Side-chain requirements of a minibinder against a bacterial S-adenosylmethionine decarboxylase proenzyme

The target, S-adenosylmethionine decarboxylase proenzyme, has the sequence: MKQLGTHLVLDAWQAPQALLDDPETIRRTLTEATAAGHATLIDLHVHQFSPHGVTATATLAESHIAIHTWPEHGYFAADLFFCGRGDPRQALALLQTSLQAQRVQVREIERGFPAPCDRPSEAQAPESAVA

The starting design, an 88-residue minibinder, has the sequence: GSLSESEIAEEFEFALALAAASMRNIRFLAEKIRNSGSSEEREKYLRNLLFSAKQFRKFHKQAFELLLKIKDEETRAKALKLYRAVLQ

Folding the sequences together gives this model.
């Protein structure tokens, strides 16, 4: 199996509304999370919604970090996709700490190979998948 | 196991970064408490501040323990400078 990237999908609850609704906090958080993950920041876009909420995307040399906040619910969703030598778990820890989420759920998804083979029905023989 | 000097320094910087983030949150929330218009709002911010304080104590302890393991003079001088900056 050849893994090309690690994708961490984060749900986070019980984060302070004031932090989640502050675009400069979000900008700093993504910048620092990138550094903590040993990645190189290429570009960072931050968009503040009315009346609440921030969406931000960081393009990294190794892939991306994206975040969406719902300050009114004390909740944010983030995904960290690292394709190189970075440490996405360190980036996630910095992000969780900076936004003060007291409860999180993290799912790790391997990205890459092998490709899913065509899964035959029990009535048909499987065809080989390209690895 | 045994960490190299550079690995110890990297772990120190990471723990210190988490401590710094926690301290920044403490300062942010303290300002919110000072500017709060209601006791309900102040209590919410105080609970959030106390959580950040707990996180700071944890990460600061981790950073300090790693700092004590750095023996190389140049590496230790750099680490001390960073450490002092976070605590000021």
């Amino acid at each position: 199996m050849k893994q090309l990237g690690t994708h961490l999908v984060l749900d986070a609850w019980q984060a302070p509304q004031a932090l989640l609704d502050d675009p400069e906090t979000i900008r700093r958080t993504l910048t620092e999370a990138t550094a903590a993950g040993h990645a190189t920041l290429i570009d960072l876009h931050v968009h503040q919604f009315s009346p609440h909420g921030v969406t931000a995307t960081a393009t990294l040399a190794e892939s991306h970090i994206a975040i969406h906040t719902w300050p009114e619910h004390g909740y944010f969703a983030a995904d960290l996709f690292f394709c190189g030598r970075g440490d996405p778990r360190q980036a996630l820890a910095l992000l969780q700490t900076s936004l003060q989420a007291q409860r999180v759920q993290v799912r790790e998804i391997e990205r890459g190979f092998p490709a899913p083979c065509d899964r035959p029905s029990e009535a048909q023989a499987p065809e080989s998948a390209v690895a | 196991g045994s960490l190299s000097e550079s690995e110890i320094a990297e772990e120190f910087e990471f723990a210190l970064a988490l401590a710094a983030a926690s301290m920044r949150n403490i300062r942010f929330l303290a300002e919110k408490i000072r500017n709060s218009g209601s006791s309900e709002e102040r209590e919410k911010y105080l609970r959030n501040l106390l959580f950040s304080a707990k996180q700071f104590r944890k990460f600061h302890k981790q950073a300090f323990e790693l700092l004590l393991k750095i023996k190389d003079e140049e590496t230790r001088a750099k680490a001390l400078k960073l450490y002092r900056a976070v605590l000021q």

The site on the target comprises a helical stretch from Q90 to S98, the loop residue Q100 and strand residue Q102 just beyond it, a patch formed by P16, A18 and L19, and the helical residues R28, E32 and A36. Every structure and binding outcome described here comes from computational prediction rather than measurement.

Along helix 1 of the starting binder, F14 rests on target A36 and Q90, L18 on L94 and T97, A21 on S98, and F28 on A18 and L19. Binder R24 forms a salt bridge with target E32 while lying against the like-charged R28, and binder N25 hydrogen-bonds to the backbone of T97 and S98. From helix 2, N48 meets target P16 and Q100, F51 covers Q100 and Q102, S52 hydrogen-bonds to Q100, and F59 lies on T97. Each candidate is made by mutating the current lead, initially this design, and is compared with it.

1. The F28W variant is predicted to bind the target better. Tryptophan keeps phenylalanine's contacts with target A18 and L19 and also reaches P16, so its larger ring plausibly covers more of this nonpolar patch. Nearby, binder N25 exchanges its hydrogen bond to the S98 backbone for one to Q100, L29 settles against Q100, and N48 loses hold of P16 and Q100. This candidate becomes the current lead.

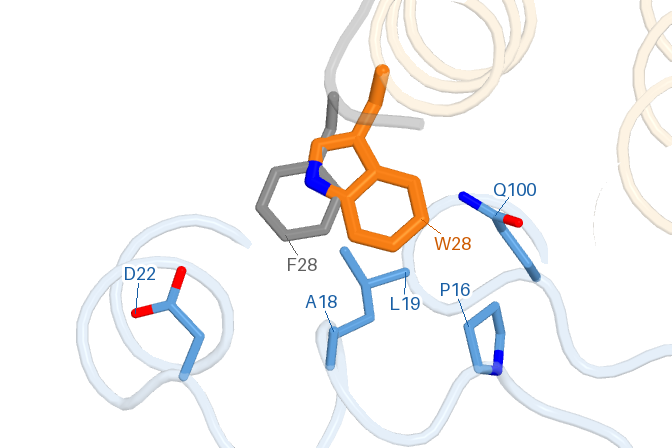
F28W is shown beside target P16, A18, L19, D22 and Q100, with the old side chain gray, the new one orange and target residues blue. Here and below, any dashes link polar atoms that lie close in one sampled model; the text goes by what most predictions agree on, which may be fewer bonds.

2. With L18D, the design is predicted to underperform the current lead by a wide margin. Leucine on helix 1 lies against target A93 and L94, whereas the aspartate variant cannot be placed reliably on the target. A short, charged side chain probably pays heavily for shedding water against this nonpolar surface.

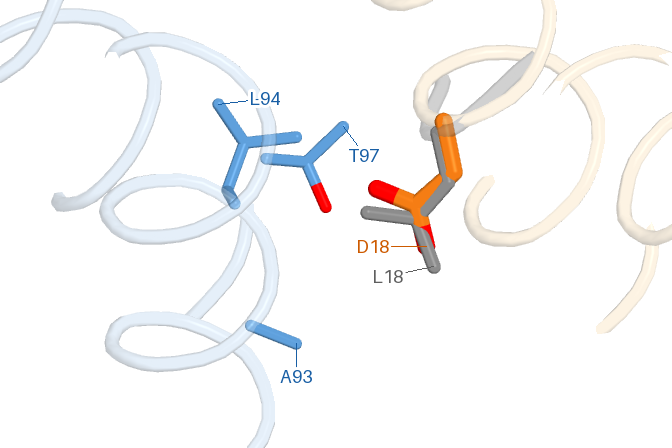
L18D is overlaid on the earlier design's pose, near target A93, L94 and T97.

3. For N25I, the model expects binding to fall sharply. The helix 1 asparagine hydrogen-bonds to the backbone of target T97 and to Q100, and with isoleucine no dependable binding arrangement emerges. A hydrocarbon side chain cannot replace those bonds and would likely leave polar target groups covered but unpartnered.

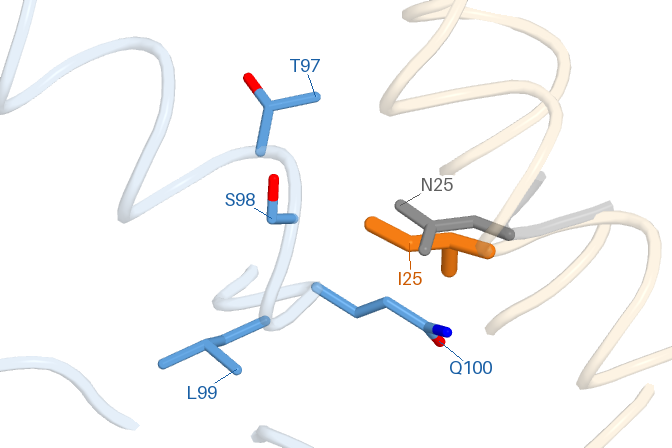
N25I is overlaid on the earlier design's pose, near target T97, S98, L99 and Q100.

4. Our model suggests that L29I and F51L together greatly hinder recognition of the target. On helix 1, isoleucine only grazes target Q100, where leucine sat closely. On helix 2, L51 preserves the contact with Q102, while elsewhere binder L18 loses A93. Branching near the backbone at 29 or losing the ring at 51 could loosen the fit, but the pair does not distinguish these possibilities.

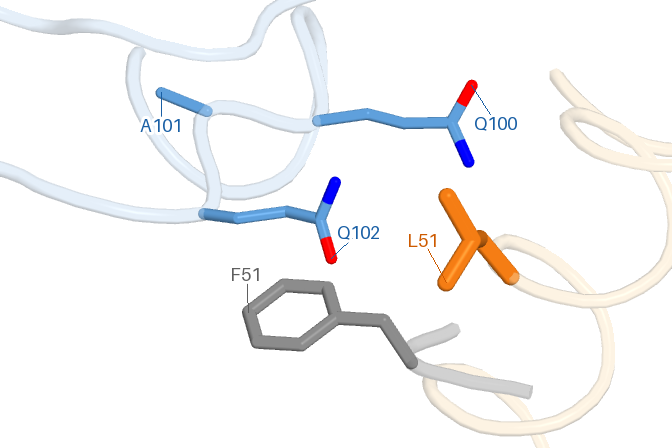
F51L is shown with target Q100, A101 and Q102.

5. Against the target, L29Y makes for a much worse predicted binder. Leucine's contact with target Q100 gives way to a complex whose geometry is uncertain. Tyrosine adds both a ring and a polar hydroxyl, and this candidate alone cannot show which is responsible.

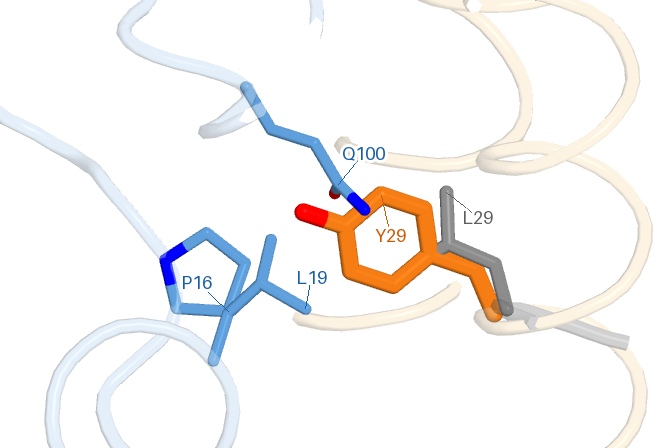
L29Y is overlaid on the earlier design's pose, near target P16, L19 and Q100.

6. The L29F variant is expected to bind the target better. Where leucine touched target Q100, phenylalanine lies against P16 and L19. Binder W28 gives up P16, N48 regains it, F51 picks up Q100, and N25 bonds to the S98 backbone in place of Q100. A ring thus appears to suit this nonpolar patch, which points to the hydroxyl, through its polarity or extra length, as tyrosine's liability. L29F joins F28W in the current lead.

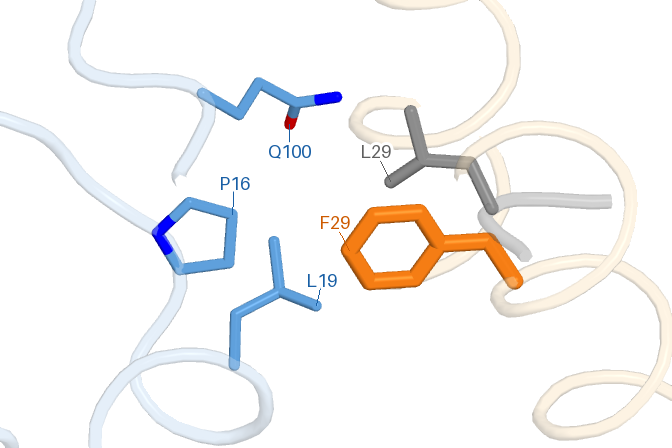
L29F is shown with target P16, L19 and Q100.

7. With R24I, the design roughly matches the current lead in predicted binding. Arginine's salt bridge to target E32 disappears, as does its close approach to the positive R28, and isoleucine meets L94 instead. The binder shifts: F14 moves from Q90 to R89 and L92, A21 gains A93, L18 leaves L94, and N25 loses the S98 backbone. New packing and relief from repulsion may offset the losses. The lead retains R24.

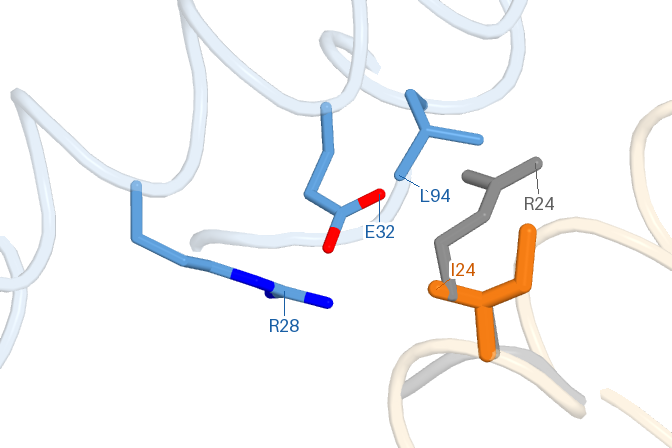
R24I is shown near target R28, E32 and L94, with the old binder overlaid on the new pose.

8. For E11D, the model expects binding to hold. Neither glutamate nor aspartate makes a lasting contact with the target from this helix 1 position, so shortening the side chain while keeping its charge presumably matters little. The mutation is not carried forward.

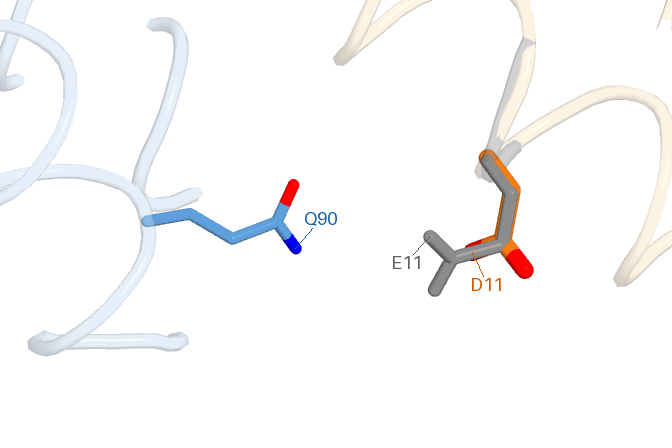
E11D is shown with target Q90.

9. Our model suggests that A17Q has little effect on recognition of the target. Alanine on helix 1 just brushes target L94, and the longer glutamine reaches A36. The added contact brings no evident benefit, perhaps because a flexible polar side chain gains little from touching a methyl group. The current lead is unchanged.

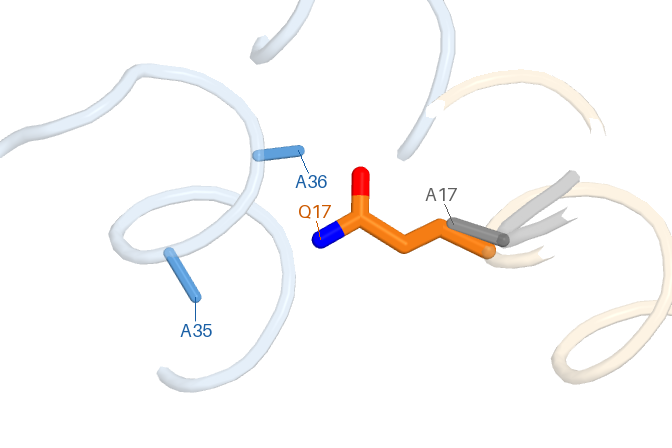
A17Q is shown with target A35 and A36.

10. Against the target, F51I makes for an essentially unchanged binder in the prediction. Phenylalanine spans target Q100 and Q102, while isoleucine keeps only Q100. The ring and its reach to Q102 therefore seem dispensable in this design, although with no advantage to the change, the lead keeps F51.

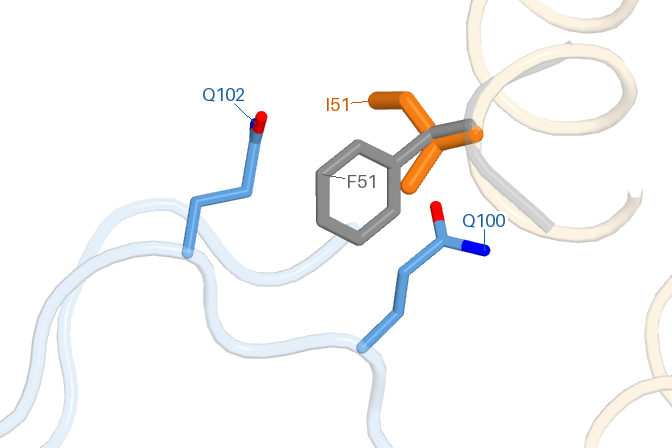
F51I is shown with target Q100 and Q102.

11. The F14N and F29S double variant is predicted to bind the target far worse. In the lead, F14 rests on target Q90 and F29 on P16 and L19, and with both replaced the binder finds no convincing position. Small polar residues probably remove packing at either end of the helix 1 interface, though the share of each mutation is unknown.

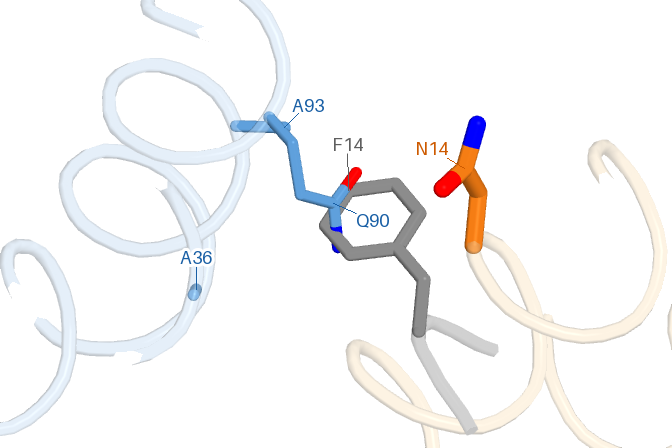
F14N is shown with target A36, Q90 and A93.

12. With R24K, the design is predicted to fall well short of the current lead. Lysine preserves the salt bridge to target E32 but not the contact with R28, and the binder shifts. F14 trades Q90 for Q96, L18 trades L94 for T97, S22 bonds to Q100, and N25 loses the S98 backbone. The salt bridge alone appears insufficient. Isoleucine may compensate through its own packing on L94, but the contacts do not fully explain the difference. R24 stays.

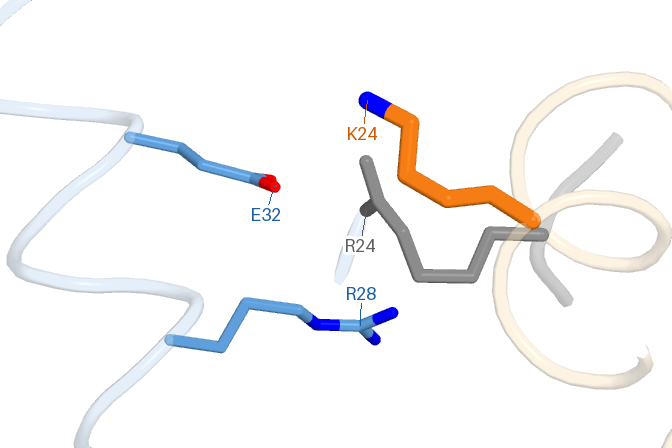
R24K is shown with target R28 and E32.

13. For S22I, the model expects binding to fall. Serine on helix 1 scarcely meets target T97, whereas isoleucine sits firmly against it. Binder L18 also gains T97, and N25 gains contact with L19 and a hydrogen bond to Q100. These additions do not account for the decline, and the lead keeps serine.

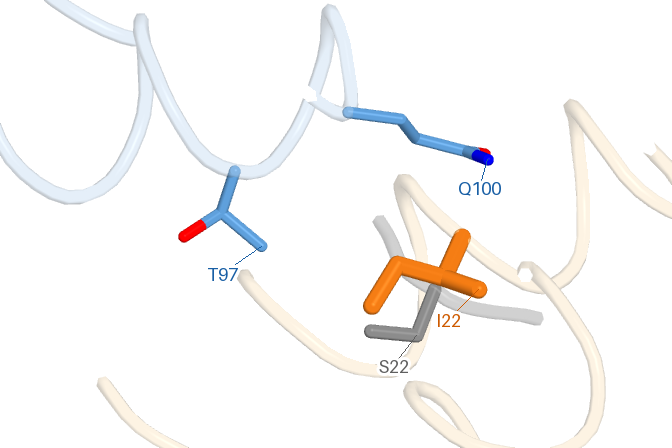
S22I is shown with target T97 and Q100.

14. Our model suggests that N48D and S52A together enhance recognition of the target. On helix 2, aspartate keeps asparagine's contact with target P16 and its backbone hydrogen bond with Q100. Alanine gives up serine's bond to Q100, while binder N25 now packs against and hydrogen-bonds to that glutamine, and L18 gains T97. Removing the hydroxyl may free Q100 for N25, and alanine favors helix formation, but neither mutation can be credited separately. Both enter the current lead.

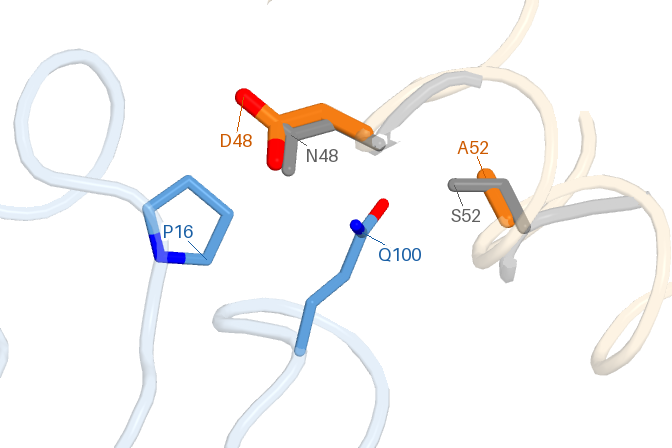
N48D and S52A are shown with target P16 and Q100.

15. Against the target, N25H makes for a far worse predicted binder. Asparagine here links the backbone of target S98 with Q100, and the histidine variant has no well-defined bound position. Histidine can form hydrogen bonds, but its bulkier ring probably cannot reproduce the amide's geometry. Together with isoleucine's result, this suggests that shape matters as well as polarity.

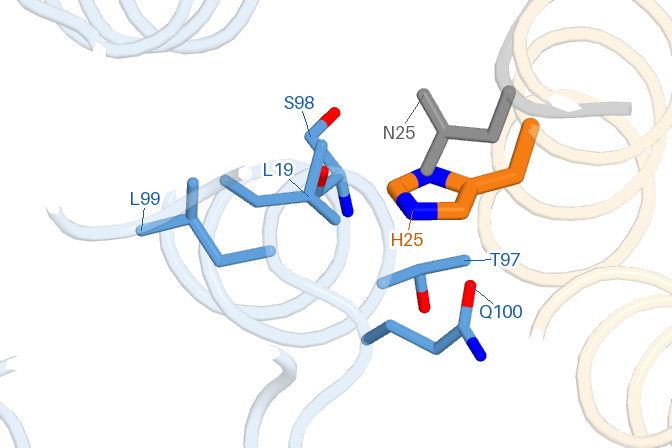
N25H is shown with target L19, T97, S98, L99 and Q100.

16. The L18T and R24E double variant is expected to bind the target much worse. Of leucine's contacts with target A93, L94 and T97, threonine retains only T97. Glutamate makes no stable contact where arginine engaged R28 and E32, and the binder shifts, bringing F14 onto L94. Lost nonpolar packing and a negative charge near E32 are both plausible causes, and they cannot be separated here.

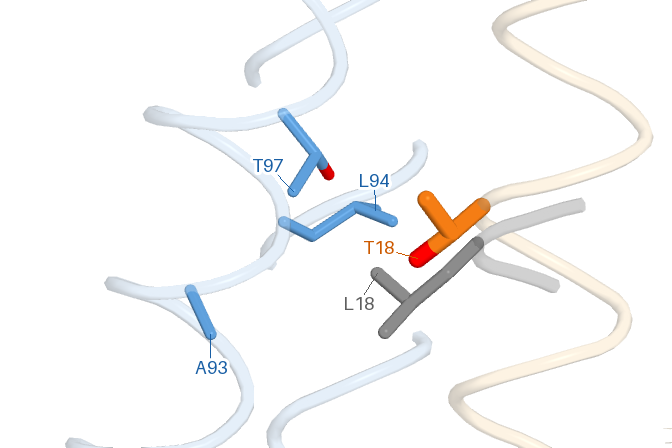
L18T is shown with target A93, L94 and T97.

17. With L18Y, the design is predicted to underperform the current lead. Tyrosine keeps target A93 and L94 and adds a hydrogen bond to Q90, but loses T97. The decline is milder than with aspartate, consistent with some packing being preserved, yet the rigid ring seems to fit this helical surface less well than leucine.

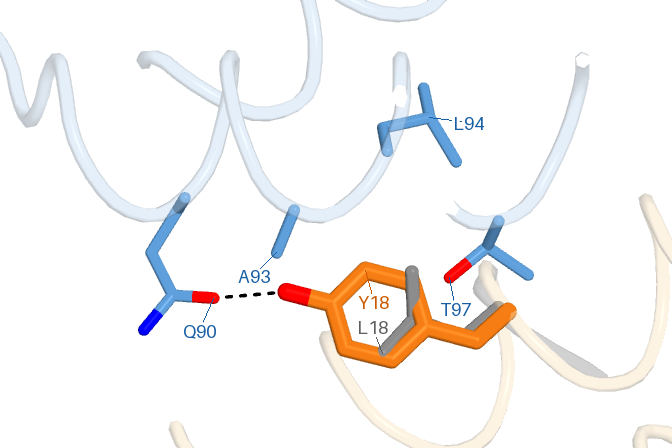
L18Y is shown with target Q90, A93, L94 and T97.

18. For L18F combined with N25R, the model expects binding to fall steeply. The mutations replace the leucine against target A93, L94 and T97 and the asparagine bonded to S98 and Q100, and no reliable complex results. Both new side chains are larger and may crowd the interface. Single mutations at each position have also fared poorly, so either could be responsible.

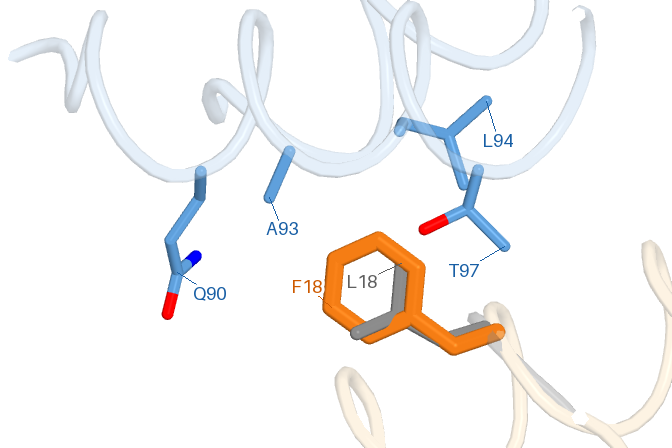
L18F is overlaid on the earlier design's pose, near target Q90, A93, L94 and T97.

The best design overall is candidate 14, which carries F28W, L29F, N48D and S52A. Its interface is modelled with confidence, and it is predicted to bind far better than the starting design. Its sequence is: GSLSESEIAEEFEFALALAAASMRNIRWFAEKIRNSGSSEEREKYLRDLLFAAKQFRKFHKQAFELLLKIKDEETRAKALKLYRAVLQ

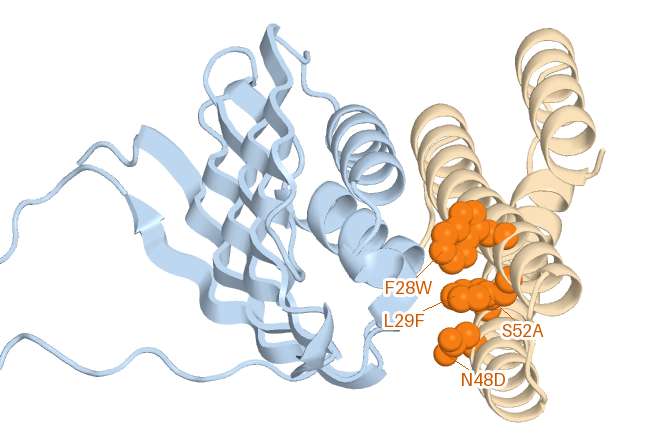
The whole final complex is shown with the target pale blue, the binder pale orange and the side chains that differ from the start as orange spheres.

The predictions favor a binder that places nonpolar side chains on either side of a closely fitted polar contact. Leucine at binder position 18 suits target A93, L94 and T97. Tryptophan at 28 covers A18, L19 and D22, and phenylalanine at 29 covers P16 and L19. Between these regions, asparagine at 25 hydrogen-bonds to the S98 backbone and Q100, and no replacement tried preserves predicted binding. Position 24 accepts arginine facing E32 or, with a shifted pose, isoleucine against L94.

On helix 2, the predictions favor D48 and A52 as a pair, and accept phenylalanine or isoleucine at 51. Binder F14, on target Q90 and A93, is never changed alone, and Q55 and F59, both on T97, are untested, so their importance remains uncertain. Positions 11 and 17 tolerate the changes tried. The predictions disfavor aspartate or tyrosine at 18, isoleucine at 22, lysine at 24, isoleucine or histidine at 25, and tyrosine at 29, and they show that neither an added contact nor a conserved charge guarantees a better design.